# Mutating a minibinder against Ycf3

The starting design is an 88-residue, three-helix minibinder against photosystem I assembly protein Ycf3 from Thermosynechococcus vestitus. All structures and binding effects here are computed rather than measured.

Target: MPRSQRNDNFIDKTFTVMADLILKVLPTSSQSKTAFAYYRDGMSAQADGEYAEALENYQAALELEEDPTDRSYILYNIGLIHASNGEHEKALEYYHQALELNPRMPQALNNIAVIYHYLGTQAEEQQRLEEAEQFFDRAADYWKRAIQLAPNNYIEAQNWLKTTGRSNIDVYF

Starting design: SDSDEDRETRRKARAAENSEKLTKLLKRVKDYAQSTDDEDAIDNIIDVLEKLIRRLENGIADDDVDDLSKEWASGQLEKVREVLAEVQ

All three binder helices meet a largely hydrophobic stretch of the target, from Phe10 to Pro27. The first also reaches the target's Tyr39 and Tyr73 and forms salt bridges with its aspartates. Each mutant is built on the running best, initially this design, and compared with it.

## Arginine 14 to lysine, tyrosine 32 to isoleucine, valine 65 to leucine

In the binder's first helix, Arg14 pairs with target Asp12, and Tyr32 rests on target Leu26 and Pro27. Loop residue Val65 touches target Phe10. From what the model says, these mutations together likely leave binding about the same.

Lys14 loses the salt bridge, Ile32 keeps the same partners, and Leu65 adds target Asn7. Gains and losses may cancel, and the starting design stays.

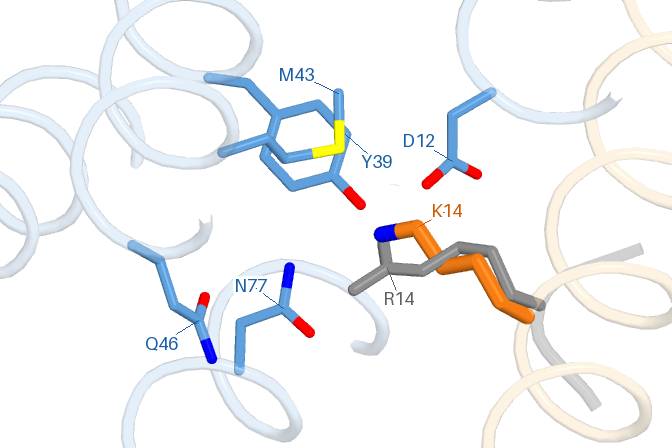
Arginine 14 to lysine near target Asp12, with the old side chain gray, the new one orange and target residues blue. These views use one predicted model apiece and draw its polar contacts as dashes; the text counts only contacts that most of the models share.

## Asparagine 18 to histidine

Midway along the first helix, Asn18 touches target Ile11 and Phe15 and hydrogen-bonds to Asp12. Histidine appears highly beneficial to predicted binding.

His18 keeps those contacts and adds target Met43, suggesting that its ring fills more space while still satisfying the aspartate. This mutant becomes the running best.

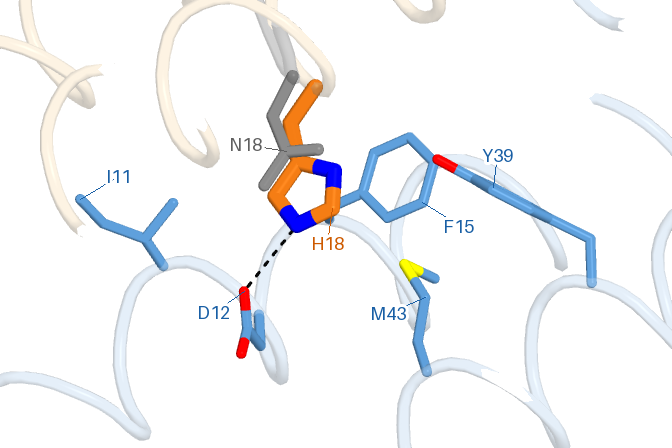
Asparagine 18 to histidine among target Ile11, Asp12, Phe15 and Met43.

## Glutamate 5 to tyrosine

Near the binder's N-terminus, Glu5 hydrogen-bonds to the backbone of target Glu156, despite their like charges. If you put tyrosine here, predicted binding goes down.

Tyr5 lies against target Val114 and His117 instead, which may not repay the lost hydrogen bond. Glu5 stays.

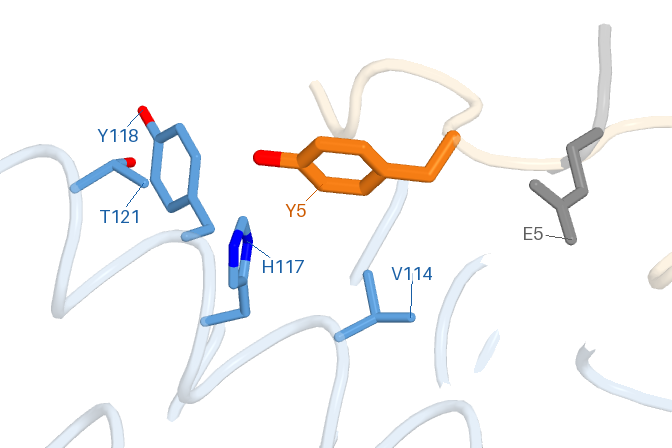
Glutamate 5 to tyrosine near target Val114 and His117, with the old binder laid onto the new pose.

## Glutamate 17 to arginine

First-helix Glu17 hydrogen-bonds to target Tyr39 and Asn77 and touches Tyr73. Binding is modelled for arginine, which hurts it greatly.

Arg17 turns to target Tyr76 and Gln107, giving up both hydrogen bonds. A long, positive side chain probably suits this site poorly, and it is dropped.

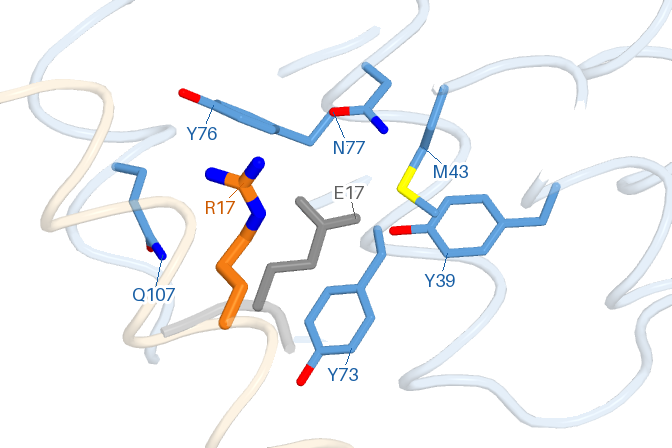
Glutamate 17 to arginine among target Tyr39, Tyr73, Tyr76, Asn77 and Gln107.

## Isoleucine 42 to threonine, isoleucine 45 to valine, arginine 55 to leucine

In the second helix, Ile42 has no lasting target contact, Ile45 touches target Val25, and Arg55 touches target Val17. According to the model, this combination likely diminishes binding.

Thr42 remains uninvolved, Val45 keeps its partner, and Leu55 adds target Thr14. These contacts do not explain the decline. None of the mutations is kept.

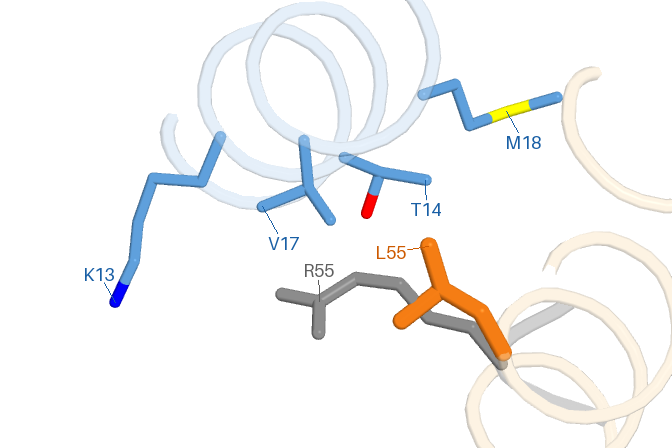
Arginine 55 to leucine near target Thr14 and Val17.

## Leucine 52 to alanine

Second-helix Leu52 sits against target Met18, Leu21 and Ile22. Alanine appears slightly beneficial to predicted binding.

Ala52 touches only target Met18, but binder Val48 and Arg55 pick up target Ile22 and Thr14, respectively. The smaller residue may let the helix settle more comfortably, and it is carried forward.

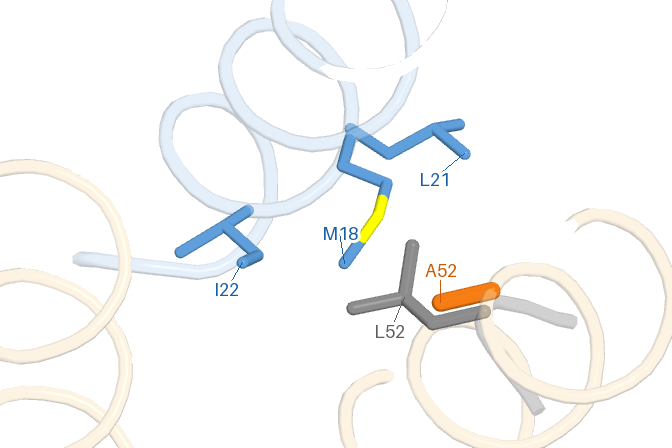
Leucine 52 to alanine beside target Met18, Leu21 and Ile22.

## Lysine 21 to histidine, arginine 55 to asparagine, aspartate 66 to threonine

First-helix Lys21 touches target Phe15 and Phe36 and pairs with Asp70. Binder Arg55 meets target Thr14 and Val17, while loop residue Asp66 grazes target Asn7. If you make these mutations together, predicted binding falls sharply.

His21 trades the salt bridge for a hydrogen bond, Asn55 nearly loses contact, and Thr66 reaches target Gln5. Either loss could matter, but neither is isolated. The set is dropped.

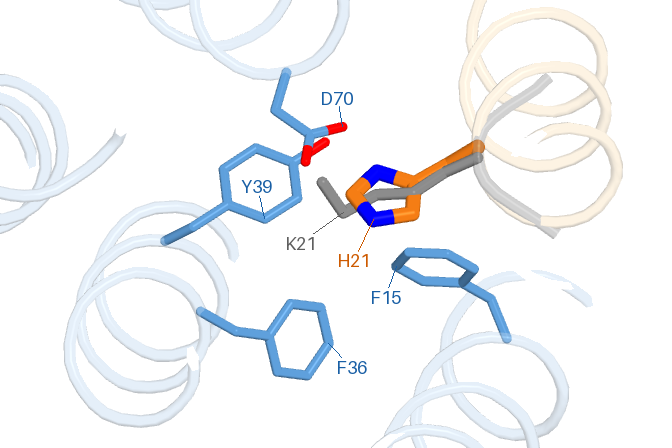
Lysine 21 to histidine near target Phe15, Phe36 and Asp70.

## Lysine 24 to alanine

First-helix Lys24 forms salt bridges with target Asp67 and Asp70. Binding is computed for alanine, which hurts it badly.

Ala24 reaches neither aspartate, and the lost charge pairing is the likely cost. Lys24 stays.

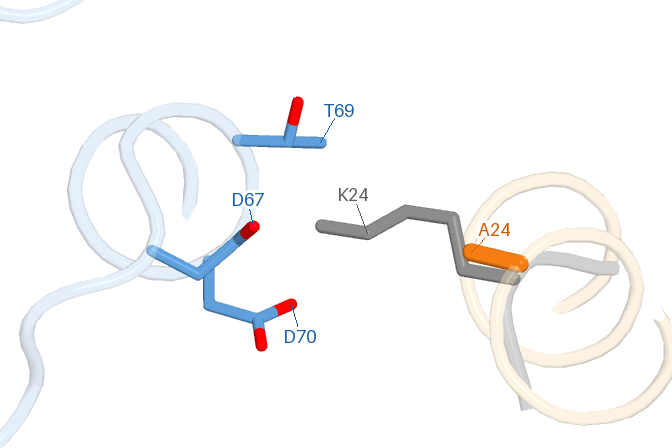
Lysine 24 to alanine opposite target Asp67 and Asp70.

## Asparagine 44 to phenylalanine

Second-helix Asn44 only brushes target Val25. The model suggests that phenylalanine likely weakens binding.

Phe44 makes fuller contact with that valine, so its own contacts do not explain the result. It is not kept.

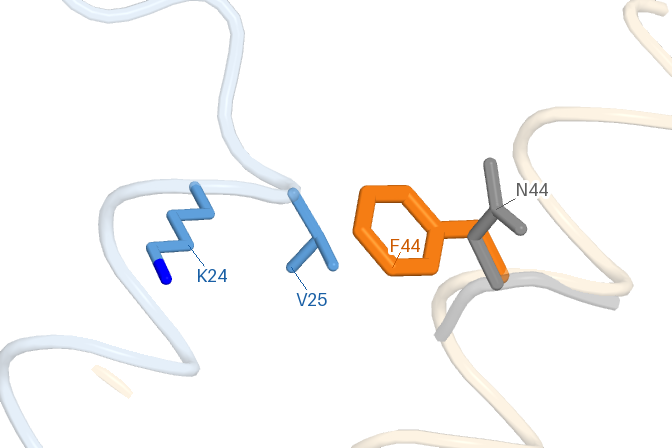
Asparagine 44 to phenylalanine beside target Lys24 and Val25.

## Lysine 24 to tyrosine

Binder Lys24 still bridges target Asp67 and Asp70. Tyrosine appears highly detrimental to predicted binding.

Tyr24 finds no stable partner and is dropped. Taken with alanine, this suggests that bulk cannot replace the positive charge.

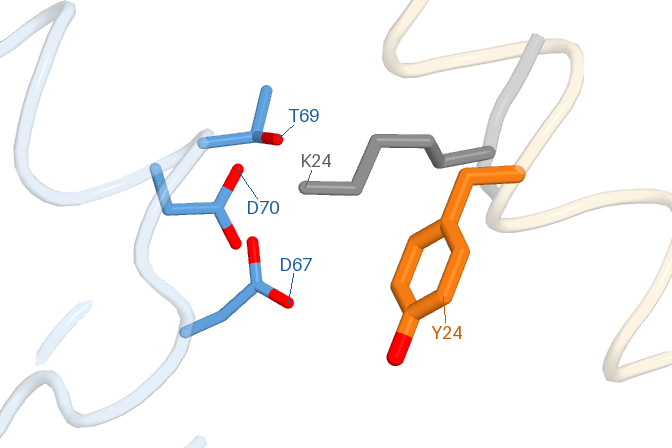
Lysine 24 to tyrosine opposite target Asp67 and Asp70.

## Tryptophan 72 to isoleucine

Third-helix Trp72 covers target Phe10, Ile11, Thr14 and Phe15. If you substitute isoleucine, predicted binding dips slightly.

Ile72 retains only target Ile11, a loss of contact that seems out of proportion to the mild effect. Trp72 stays.

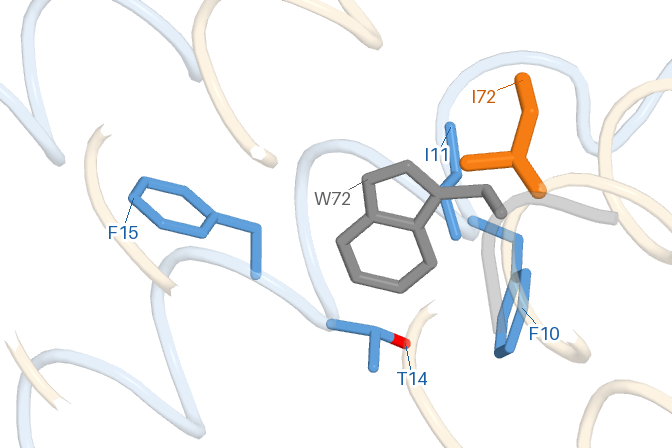
Tryptophan 72 to isoleucine beside target Phe10, Ile11, Thr14 and Phe15.

## Glutamate 17 to methionine, lysine 21 to glutamine, alanine 73 to leucine

Binder Glu17 meets target Tyr39, Tyr73 and Asn77, and binder Lys21 meets target Phe15, Phe36 and Asp70. Third-helix Ala73 touches target Phe10. Binding is modelled for the combination, which helps slightly.

Met17 lies against target Tyr73, Tyr76 and Gln107. Gln21 gives up a salt bridge but touches target Phe15 and Tyr73 and hydrogen-bonds to Tyr39, perhaps standing in for the binder's lost glutamate. Leu73 adds target Thr14. No single mutation can be credited, and all are carried forward.

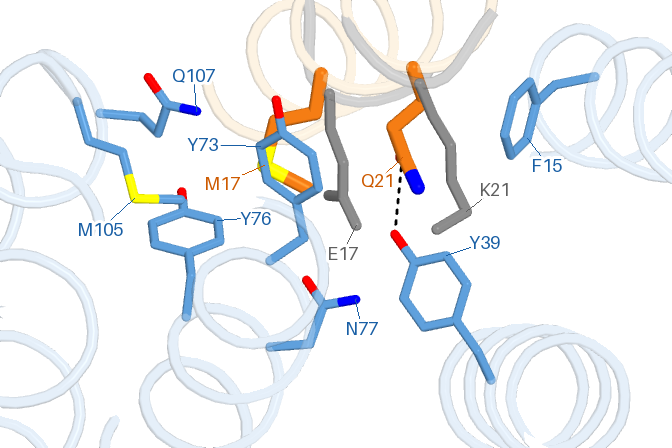
Glutamate 17 to methionine and lysine 21 to glutamine among target Phe15, Tyr39, Tyr73 and Tyr76.

## Glutamate 5 to lysine

Binder Glu5 remains beside the like-charged target Glu156. From what the model says, lysine likely has little effect on binding.

Lys5 forms a salt bridge with that glutamate, but such a pair may be worth little at a mobile helix end. Glu5 stays.

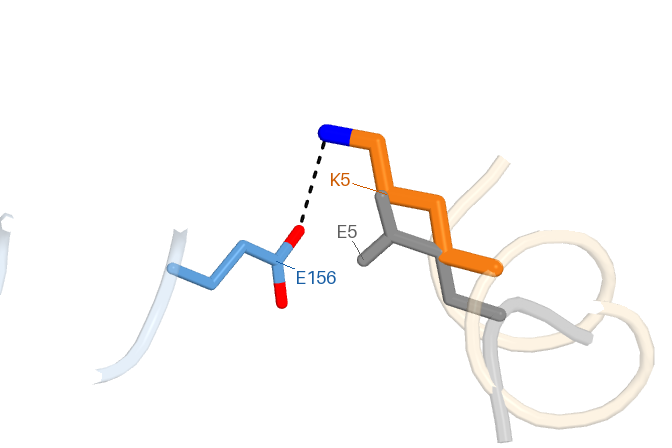
Glutamate 5 to lysine beside target Glu156.

## Glutamate 20 to leucine

First-helix Glu20 hydrogen-bonds to target Tyr73. Leucine appears detrimental to predicted binding.

Leu20 merely skims target Tyr73 and Gln107, probably too little to replace the hydrogen bond. It is dropped.

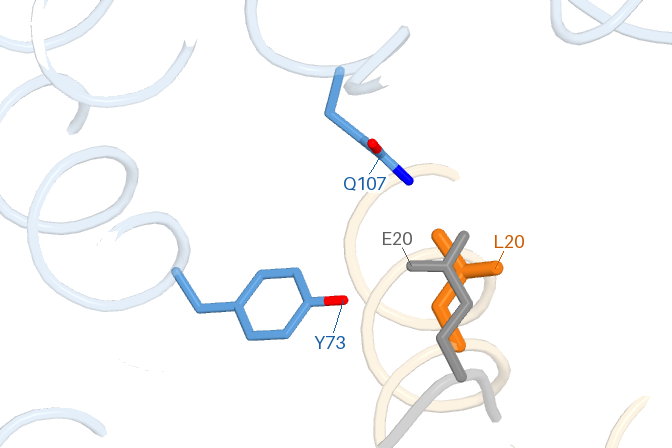
Glutamate 20 to leucine near target Tyr73 and Gln107.

## Tryptophan 72 to alanine

Binder Trp72 now touches target Ile11, Thr14 and Phe15. If you cut it back to alanine, predicted binding roughly stays put.

Ala72 makes no lasting contact, so lost surface alone cannot explain the earlier isoleucine result. The binder's new Leu73 might compensate, though this is untested. The running best keeps Trp72.

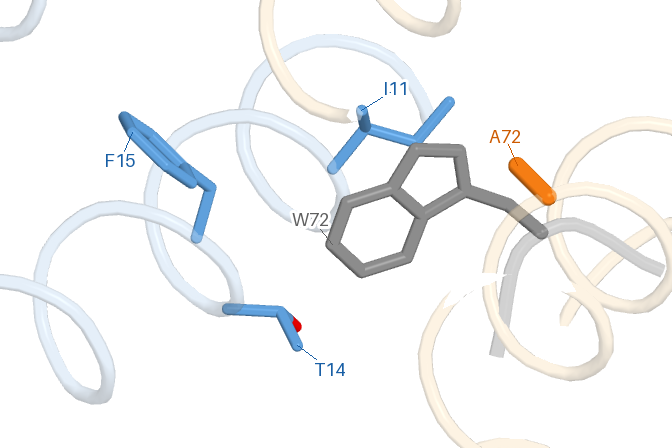
Tryptophan 72 to alanine beside target Ile11, Thr14 and Phe15.

## Arginine 14 to glutamine

Binder Arg14 pairs with target Asp12 and hydrogen-bonds to the backbone of target Asp8. Binding is computed for glutamine, which helps a little.

Gln14 holds target Asp12 through a hydrogen bond. The salt bridge seems dispensable, although the contacts do not explain the gain. This mutant becomes the running best.

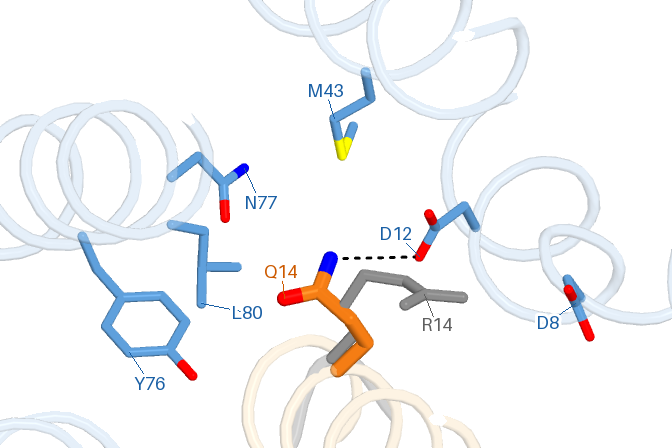
Arginine 14 to glutamine near target Asp8 and Asp12.

## Glutamine 21 to tyrosine

Binder Gln21 touches target Phe15 and Tyr73 and hydrogen-bonds to Tyr39. By the model's account, tyrosine likely leaves binding much as it is.

Tyr21 loses target Tyr39 but adds Phe36 and Asp70, plausibly an even trade. Gln21 stays.

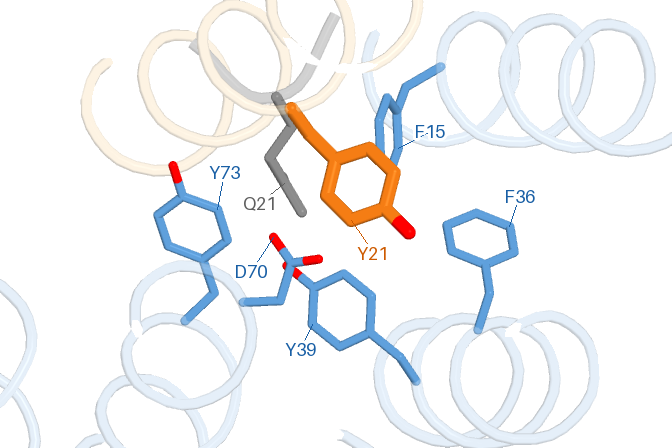
Glutamine 21 to tyrosine among target Phe15, Phe36, Tyr39, Asp70 and Tyr73.

## The resulting design

The best design overall carries Gln14, Met17, His18, Gln21, Ala52 and Leu73. It is predicted to bind far better than the start, with a confidently modelled interface.

Final design: SDSDEDRETRRKAQAAMHSEQLTKLLKRVKDYAQSTDDEDAIDNIIDVLEKAIRRLENGIADDDVDDLSKEWLSGQLEKVREVLAEVQ

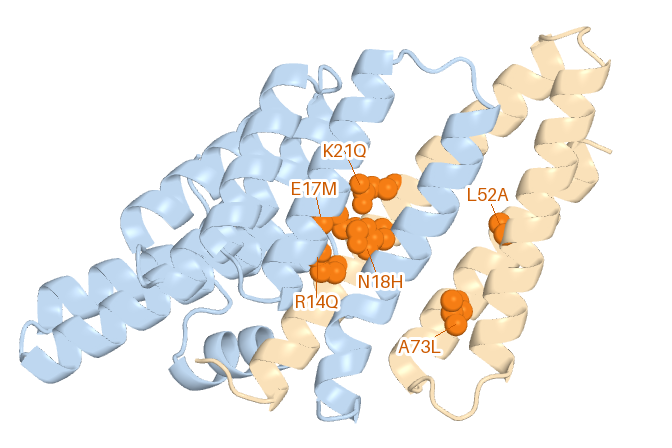
The final complex, with the target pale blue, the binder pale orange and side chains that differ from the start as orange spheres.

## What Ycf3 wants from a binder

The predictions favor an interface anchored by the binder's first helix: histidine at 18 between target Asp12, Phe15 and Met43, lysine at 24 for target Asp67 and Asp70, and a hydrogen-bond partner at 20 for target Tyr73. Nonpolar binder residues such as Leu22, Leu25, Val29 and Val48 cover the hydrophobic stretch, though they go untested.

More mildly, the predictions favor glutamine at binder position 14, alanine at 52, and Met17, Gln21 and Leu73 as a set. With that set present, Trp72 seems optional. They argue most strongly against replacing Lys24 or placing arginine at 17, and also against leucine at 20, aromatic rings at 5 or 44, and both combinations that remove Arg55.